# Designing a minibinder against ribonuclease VapC

Target, ribonuclease VapC from Opitutae: MKYLLDTHAAVWALEESPHLSPRVRDLILDRSPADFVIADVTILEVACLIRSSRLPRKEDPVARLEKLCALFLPVRITTQIAWRAASLDWAHRDPADRLICATALEHDLILVTRARKITEWGAVPVFIVFYVKKFSLCFASH

Starting binder, 68 residues: GARELYRRALEEFGSEGLSYKAARQNFKNLLRYARKRPGDPEMREMAAFLERVLAAMDENPDPAFYLN

This is the structural model for those sequences.
Amino acid sequence: MKYLLDTHAAVWALEESPHLSPRVRDLILDRSPADFVIADVTILEVACLIRSSRLPRKEDPVARLEKLCALFLPVRITTQIAWRAASLDWAHRDPADRLICATALEHDLILVTRARKITEWGAVPVFIVFYVKKFSLCFASH
Amino acid sequence: GARELYRRALEEFGSEGLSYKAARQNFKNLLRYARKRPGDPEMREMAAFLERVLAAMDENPDPAFYLN
């Protein structure tokens, strides 16, 4: 267990999106699935993205979430992770970003992200995904 | 040279577009991560590379030196 995918990276990996950088794609292809995890909050965030997308009714949304969790082991929000998230010396208040970073810190993981708030904060080792692209179209492709 | 090592590190860790400060901090974070895993050959290679990158950056600490 070496890498934590943020929500955008998890979606792009699940959908094999061209928005993944070649470096991240190569990283995922060269590794055991056991090397990659997601935070529990990412499941909720992906559910919200599925809800907000105009997806074909080819697949039940819960079944899509089950596929996500089958690809990437979800790491639980423990009491230690919750306390760390609340206590981060970081002005950024978004609970999902704080929980994702706290999970990375507590489990000593490299965070796969392009979130500038995270990369400029500099507390977590990162592997960067992409420069800006319109994110809302990721789910529409399949 | 130092510019080349910096550019190669940015590419290796997908870090193009980071400010100099953010990139330097990330290289330090990754070096710390790799040093905790001395039994992993890939992590040893990563640590050796990042040590070279950070040493070169310390010798040339002006962020403007790394601008294109």
């Amino acid at each position: 267990m070496k890498y934590l995918l943020d929500t955008h990276a998890a979606v792009w990996a699940l959908e094999e999106s061209p928005h993944l950088s070649p470096r991240v794609r190569d990283l995922i292809l060269d590794r055991s699935p056991a090397d990659f995890v997601i935070a529990d909050v990412t499941i909720l965030e992906v559910a919200c993205l599925i809800r907000s997308s105009r997806l074909p009714r080819k697949e039940d949304p819960v079944a899509r979430l089950e596929k996500l969790c089958a690809l990437f082991l979800p790491v639980r929000i423990t009491t230690q992770i919750a306390w760390r998230a609340a206590s981060l010396d970081w002005a950024h208040r978004d609970p999902a970003d704080r929980l994702i970073c706290a999970t990375a810190l507590e489990h000593d993981l490299i965070l796969v992200t392009r979130a500038r708030k995270i990369t400029e904060w500099g507390a977590v080792p990162v592997f960067i995904v992409f420069y800006v692209k319109k994110f809302s179209l990721c789910f529409a492709s399949h | 040279g130092a510019r080349e090592l910096y550019r190669r590190a940015l590419e290796e860790f997908g870090s193009e577009g980071l400010s100099y400060k953010a990139a330097r901090q990330n290289f330090k974070n990754l070096l710390r991560y790799a040093r905790k895993r001395p039994g992993d050959p890939e992590m040893r290679e990563m640590a050796a590379f990042l040590e070279r990158v950070l040493a070169a950056m310390d010798e040339n600490p002006d962020p403007a030196f790394y601008l294109n």

The site centers on the target's stretch from Thr119 to Ile128, which runs from a helix through a loop into a strand. Beside it lie the target's hydrophobic Leu109 and Ile110, with its charged Asp108, Lys2 and Arg31 further along. The binder lays helix 2 across this surface, meets the strand with the end of helix 1, and forms salt bridges from Lys36, Arg37, Asp40 and Glu42.

All structures and changes in binding here are computed, and none has been checked by experiment. Substitutions are always in the binder, and each design is compared with the parent, meaning the best design up to that point.

## Helix 2 and its surroundings

Gln25Asn leaves predicted binding about the same. The binder's Gln25 rests against target Gly122, whereas the shorter Asn hydrogen-bonds to that residue's backbone. The binder also shifts, and its Leu18 loses contact with target Thr119, so the gain and loss may cancel. Gln25 stays.

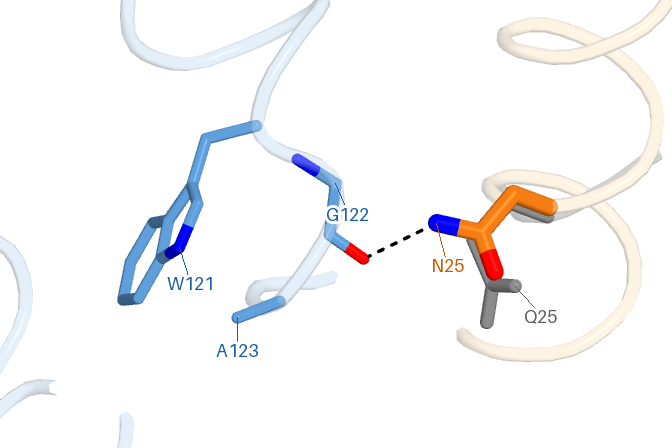
Gln25Asn beside target Trp121, Gly122 and Ala123, with the old side chain gray, the new one orange and the target's residues blue. Throughout, dashed lines are the polar contacts of just the one model drawn; the description keeps to bonds found in a majority of the models.

With Leu18Met/Ala22Leu/Leu30Phe/Asp40Glu, predicted binding is much weaker. In the parent, Leu18 leans on target Thr119, Ala22 grazes target Thr119 and Glu120, Leu30 sits against target Ile110 and Pro125, and Asp40 pairs with target Lys2. The new design has no reliable bound model. Every replacement is longer or bulkier, so crowding is plausible, but no single one can be blamed.

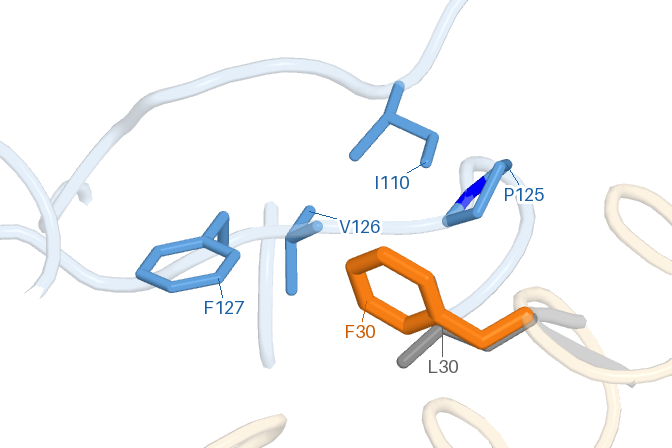
Leu30Phe laid onto the parent's pose, near target Ile110, Pro125, Val126 and Phe127.

Glu11Gln makes no appreciable difference to predicted binding. Neither side chain keeps a steady contact with the target from this spot in helix 1, which fits the indifference to losing a negative charge. The parent is retained.

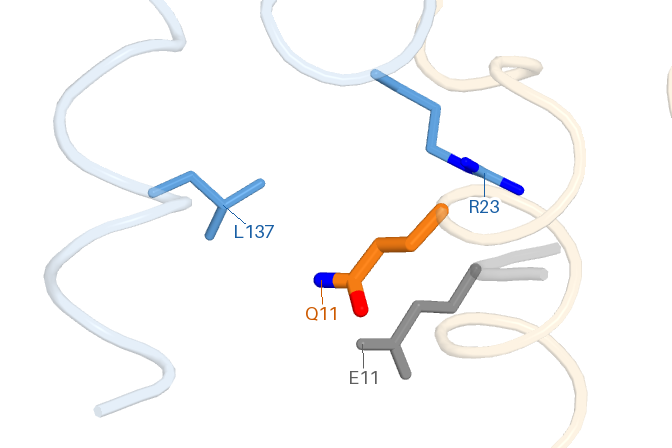
Glu11Gln with target Arg23 and Leu137.

The calculation strongly disfavors Asn29Thr. The binder's Asn29, in helix 2, hydrogen-bonds to the backbone of target Gly122 while lying against target Val124 and Pro125. With Thr, the binder cannot be placed with confidence. Thr is polar too, but its hydroxyl sits closer to the main chain and probably cannot stand in for the amide.

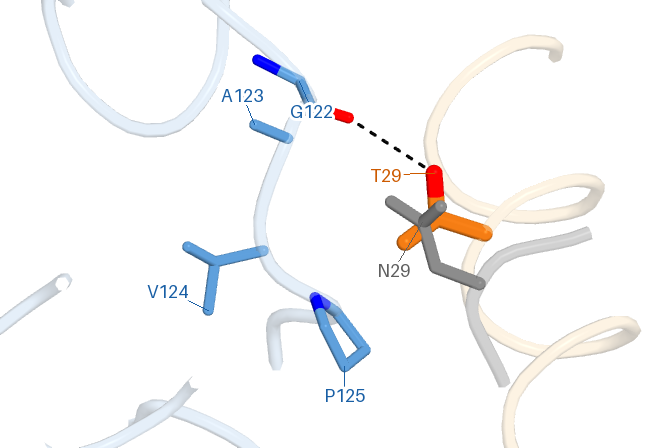
Asn29Thr at the target loop of Gly122, Ala123, Val124 and Pro125.

Predicted binding is also much weaker for Leu18Tyr/Asn26Ile, which yields no dependable complex. Tyr puts a large ring where the loop residue Leu18 meets target Thr119. Ile removes the amide of Asn26, which lies against target Val126 and hydrogen-bonds to its backbone. Either change could be responsible.

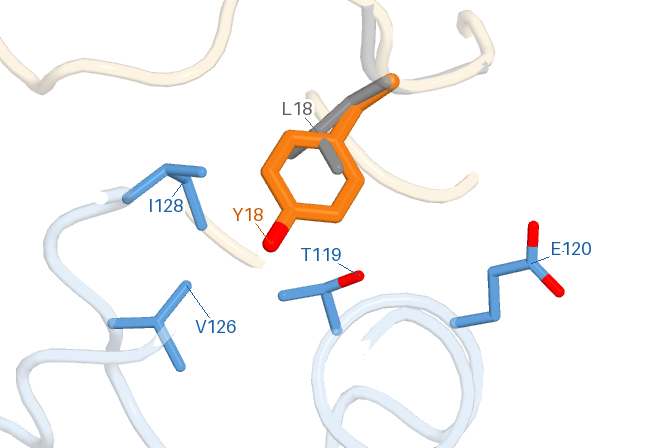
Leu18Tyr overlaid on the parent's pose, with target Thr119, Glu120, Val126 and Ile128.

Glu16Ile/Gly17Leu/Leu30Ser/Glu42Trp is heavily disfavored by the calculation, and its binding mode is uncertain. The binder's Glu16 and Gly17 have no steady target contacts, though replacing a loop glycine can restrict the backbone. Ser gives up most of the nonpolar surface that Leu30 offers target Ile110 and Pro125, and Trp cannot make Glu42's salt bridge to target Arg31. These effects cannot be separated.

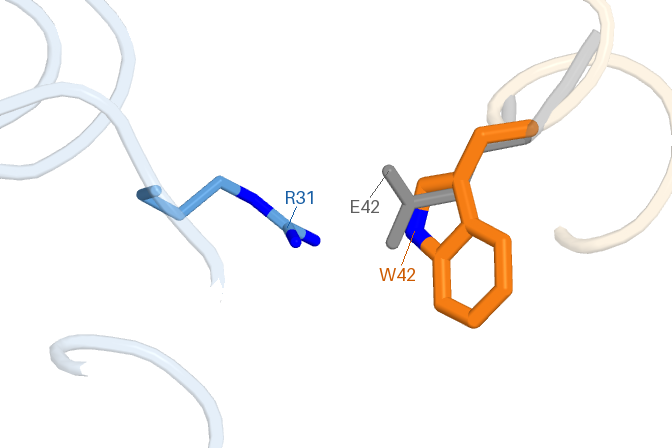
Glu42Trp placed on the parent's pose beside target Arg31.

For Asn29Val/Glu42Asp, predicted binding is weaker, again without a trustworthy bound model. Val has no side-chain donor for the backbone of target Gly122, and Asp keeps Glu42's charge but has less reach toward target Arg31. The result agrees with a need for the amide at binder position 29, although Asp42 may contribute. The starting design remains the parent.

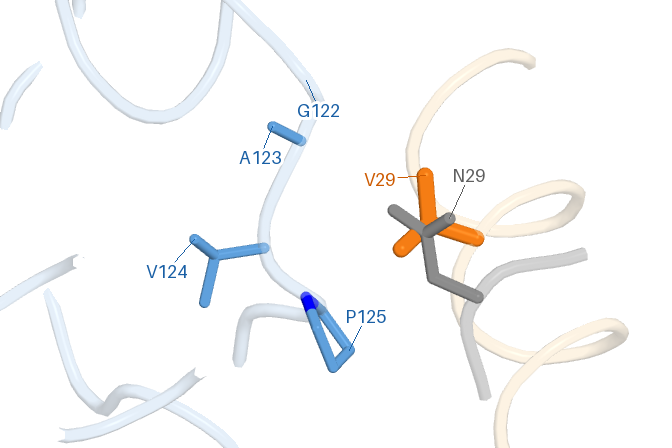
Asn29Val with target Gly122, Ala123, Val124 and Pro125.

## Helix 1, its loop and the target strand

Ser15Gly makes predicted binding stronger. This residue, in the loop after helix 1, only brushes target Ile128 as either Ser or Gly. The binder shifts, however: its Glu42 gains a salt bridge to target Lys2, while its Leu18 leaves target Thr119. Glycine allows backbone angles that other residues resist, so the loop may be letting the binder settle differently. This design becomes the parent.

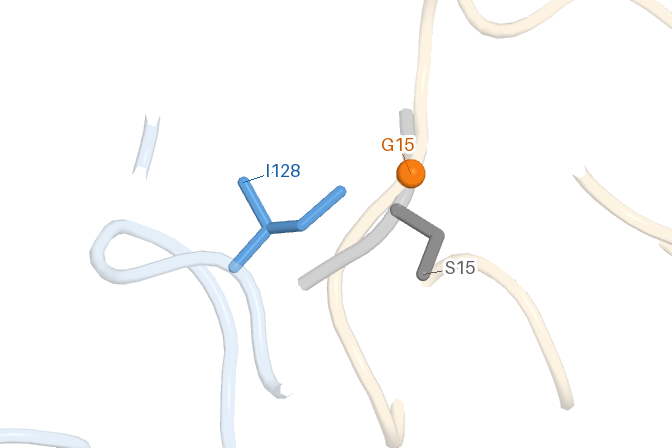
Ser15Gly near target Ile128, with the old binder laid onto the new pose.

The calculation favors Phe13His/Phe49Leu. The binder's Phe13 packs against target Phe127 and makes a main-chain hydrogen bond with target Ile128, whereas His13 only skims target Arg23, Val126 and Phe127. The binder moves, and its Gly14 takes over the bond to Ile128. Its Glu11 also gains a backbone hydrogen bond to target Arg23, and its Glu16 meets target Phe130.

Position 49, in helix 3, has no steady target contact as Phe or Leu, so any effect there would be indirect. The smaller, more polar His may permit a better fit along the strand, though this pair does not isolate it. Both substitutions are carried forward.

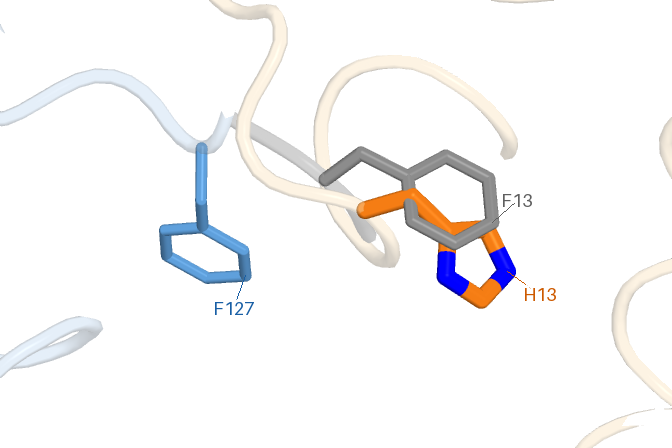
Phe13His beside target Phe127, with the old binder superimposed on the new pose.

Leu67Glu has essentially no effect on predicted binding. The position is in helix 4, and neither residue engages the target consistently, so the added charge has no evident partner. The parent is unchanged.

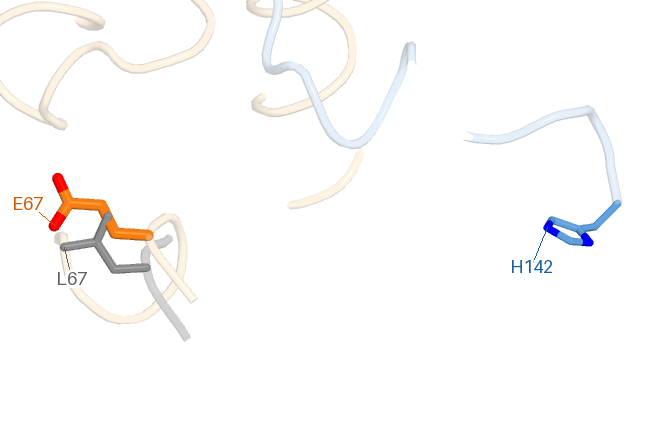
Leu67Glu with target His142.

His13Phe/Leu18Ala/Lys36Ser/Arg37Lys gives much weaker predicted binding. Phe13 recovers its contacts with target Phe127 and Ile128, and the binder's Leu30 and Met46 also reach Phe127, but Gly14 loses its strand hydrogen bond as the pose shifts. Ala18 abandons target Thr119 and Ile128, both of which Leu18 touches in the current parent. At target Asp108, Ser36 loses the salt bridge, while Lys37 keeps its own but lacks the arginine's hydrogen bond to the backbone. The cost may be spread over these losses.

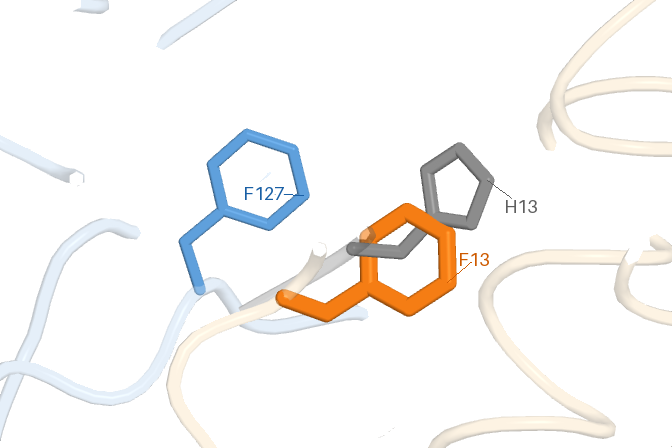
His13Phe next to target Phe127.

Predicted binding holds about level with Glu12Asp. The binder's Glu12 makes a backbone hydrogen bond to target Arg23, while Asp12 only grazes that residue. The bond seems to matter little, and Glu12 stays.

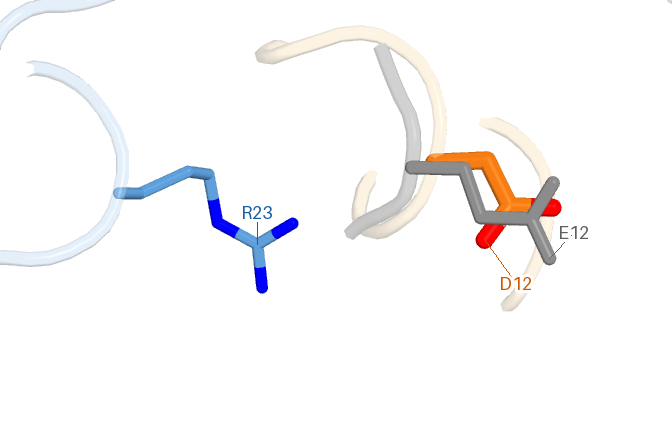
Glu12Asp beside target Arg23.

Asn26Leu is strongly disfavored by the calculation, and no convincing complex emerges. Leu is close to Asn in size and shape, but cannot hydrogen-bond to the backbone of target Val126. Covering a backbone polar group without giving it a partner is generally costly. That is the likely problem here, and it could apply equally to the earlier design containing Ile26.

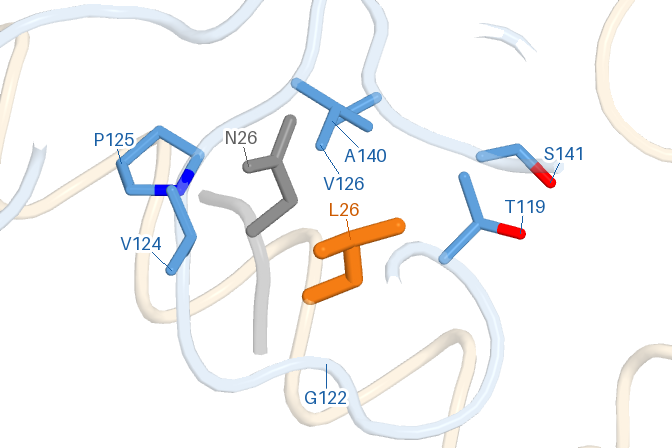
Asn26Leu among target Thr119, Gly122, Val124, Pro125 and Val126.

With His13Phe/Leu67Glu, predicted binding is weaker. Glu67 still has no steady contact and is neutral alone on this parent, which points to Phe13. The ring again packs against target Phe127, joined by the binder's Leu30 and Met46, and the main-chain bond to target Ile128 returns to position 13. Meanwhile, binder Glu11, Gly14 and Glu16 lose their respective contacts with target Arg23, Ile128 and Phe130. Extra hydrophobic packing apparently does not repay the loss of that arrangement, so His13 is kept.

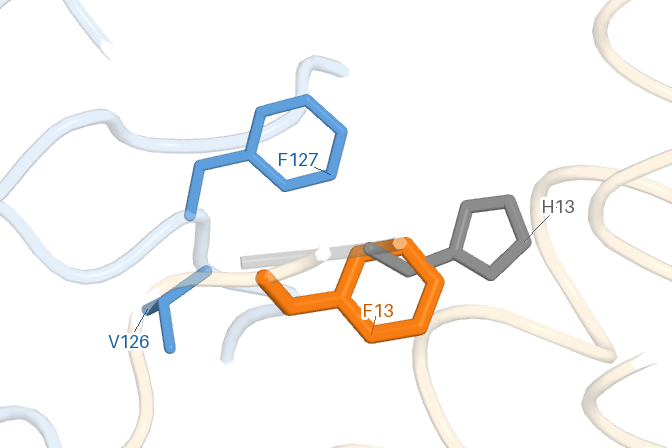
His13Phe with target Val126 and Phe127.

## The patch around target Ile110 and Pro125

Glu11Arg/Ala22Pro/Tyr33Leu/Leu67Glu is favored by the calculation. Arg11 preserves the backbone hydrogen bond to target Arg23, Pro22 touches target Thr119 as lightly as Ala did, and Glu67 stays clear of steady contact. The visible change is in helix 2, where Tyr33 covers target Asp108, Leu109 and Ile110, and Leu33 keeps Asp108 and Leu109 but trades Ile110 for Pro125.

Nearby, the binder's Arg37 loses its salt bridge to target Asp108 and gains a hydrogen bond to the backbone of target Met1, and its Met43 settles against target Lys2. Binder Glu16 leaves target Phe130. The smaller Leu33 may seat this end more closely, and proline is often well suited to the start of a helix, but the credit belongs to the set. This is the new parent.

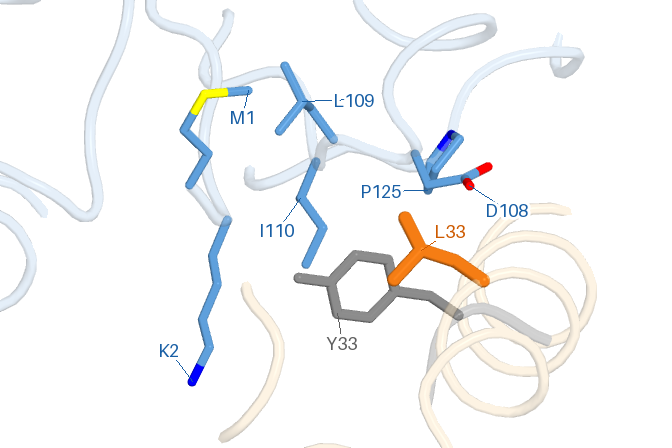
Tyr33Leu with target Met1, Lys2, Asp108, Leu109, Ile110 and Pro125.

Leu30Tyr weakens predicted binding. Tyr keeps the contacts with target Ile110 and Pro125, and adds packing and a hydrogen bond to the backbone at target Val126. The binder's Asn29 also gains a bond to the backbone of target Val124, and its Met43 and Met46 reach target Met1. However, binder Leu33 comes off target Leu109, and binder Arg37 loses its bonds to the backbone of target Met1 and Asp108. The larger ring seems to win local contacts by unseating the far end of helix 2.

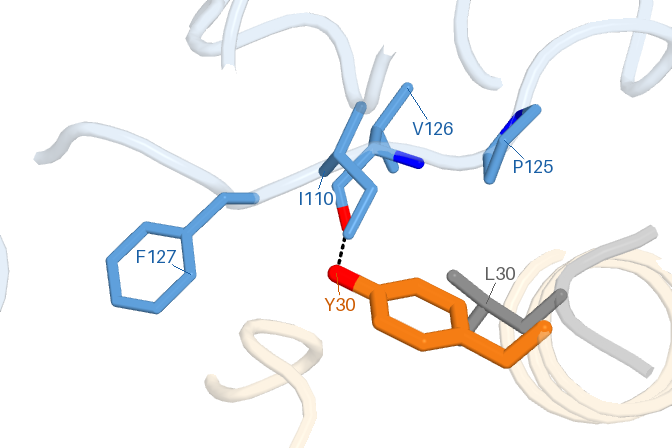
Leu30Tyr against target Ile110, Pro125, Val126 and Phe127.

Predicted binding is far weaker for Arg11Glu/His13Phe/Pro22Gln/Leu33Tyr. Glu11 retains the backbone bond to target Arg23, and Gln22 makes contact with target Glu120. Tyr33 returns from target Pro125 to Ile110 and hydrogen-bonds to the backbone of target Lys2, while binder Arg37 exchanges its bond to target Met1 for the Asp108 salt bridge.

Phe13 once more gathers binder Leu30 and Met46 around target Phe127 and takes over Gly14's bond to target Ile128. The binder's Glu16 also loses the salt bridge to target Arg23 that it has in the parent. The pattern resembles the earlier returns to Phe13, but the other substitutions may share the blame.

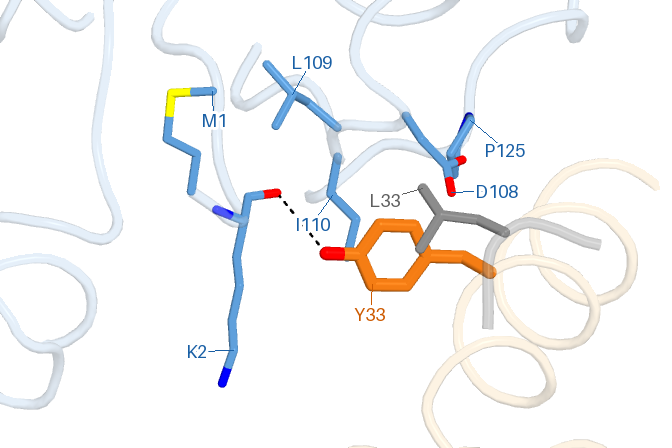
Leu33Tyr near target Met1, Lys2, Asp108, Leu109, Ile110 and Pro125.

The calculation disfavors Leu30Asn. Asn still touches target Pro125 but lets go of target Ile110, which the binder's Met46 now contacts. Binder Glu42 gains a hydrogen bond to target Tyr3, and binder Leu18 loses target Thr119. An amide is probably a poor match for this nonpolar spot. Together with the Tyr result, this suggests that both size and hydrophobicity matter at position 30.

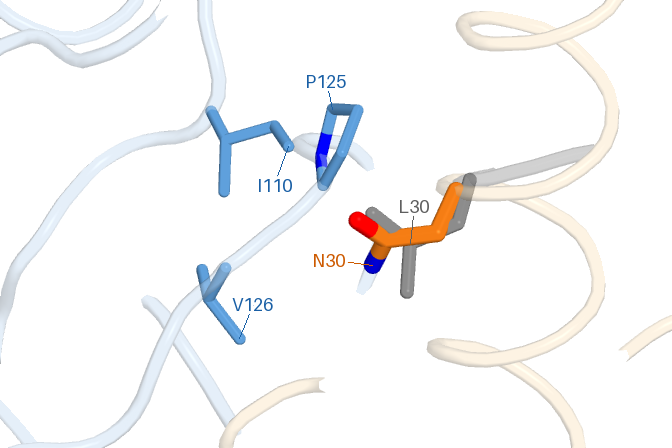
Leu30Asn with target Ile110, Pro125 and Val126.

Gly14Leu/Leu30Phe makes predicted binding much weaker. Leu14 keeps the main-chain bond to target Ile128 and adds packing against target Phe127. Phe30 behaves much like Tyr30, extending to target Val126 and bringing the same gains at binder Asn29, Met43 and Met46. Again, Leu33 leaves target Leu109 and Arg37 loses target Met1, and here Asp40's salt bridge to target Lys2 breaks too. The ring may be disturbing helix 2, and losing glycine may strain the loop, but their shares are unknown.

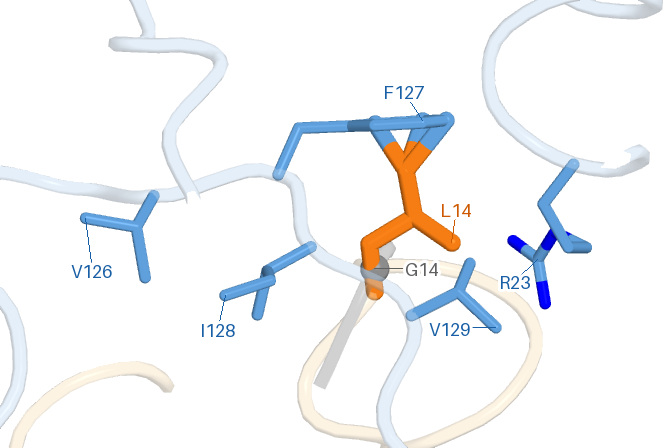
Gly14Leu beside target Arg23, Val126, Phe127, Ile128 and Val129.

## The whole interface

The best design overall carries Glu11Arg/Phe13His/Ser15Gly/Ala22Pro/Tyr33Leu/Phe49Leu/Leu67Glu. Its predicted binding is much stronger than that of the starting design, and its interface is modelled with confidence.

Final binder: GARELYRRALREHGGEGLSYKPARQNFKNLLRLARKRPGDPEMREMAALLERVLAAMDENPDPAFYEN

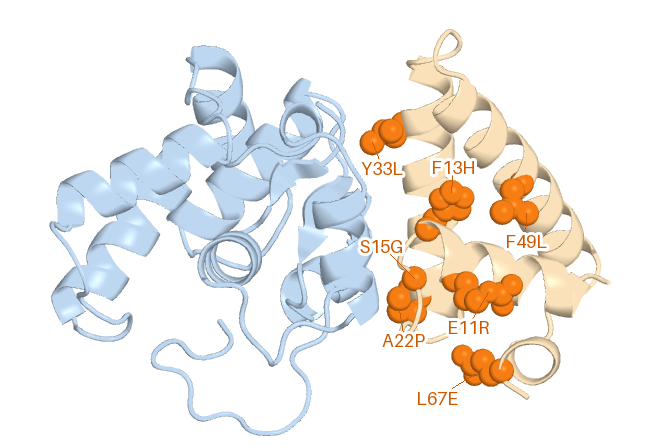
The final complex, with the target pale blue, the binder pale orange and the side chains that differ from the start as orange spheres.

The predictions favor a binder that satisfies the target's exposed backbone. Asn26 and Asn29 supply amides for target Val126 and Gly122, and every design that replaces either is disfavored. Beside them, position 30 is best served by a medium-sized aliphatic side chain, Leu, against target Ile110 and Pro125. Leu33 and Leu18 extend the nonpolar contact, though neither is tested alone.

Along the target strand, the calculation prefers His13 and Gly15, with Gly14 bonding to the main chain of target Ile128 and Glu16 pairing with target Arg23. At the other end, the favored design has Lys36 and Arg37 at target Asp108, and the acidic Asp40 and Glu42 facing target Lys2, with Glu42 also reaching target Arg31. The evidence for these charges comes only from combined substitutions. Binder positions 11, 12, 25 and 67 tolerate the single changes tried.

On these predictions, avoid swapping out the two asparagines, putting an aromatic or small polar residue at position 30, or restoring Phe13. Added packing on target Phe127 or Val126 repeatedly accompanies weaker predicted binding when it comes at the expense of hydrogen bonds elsewhere.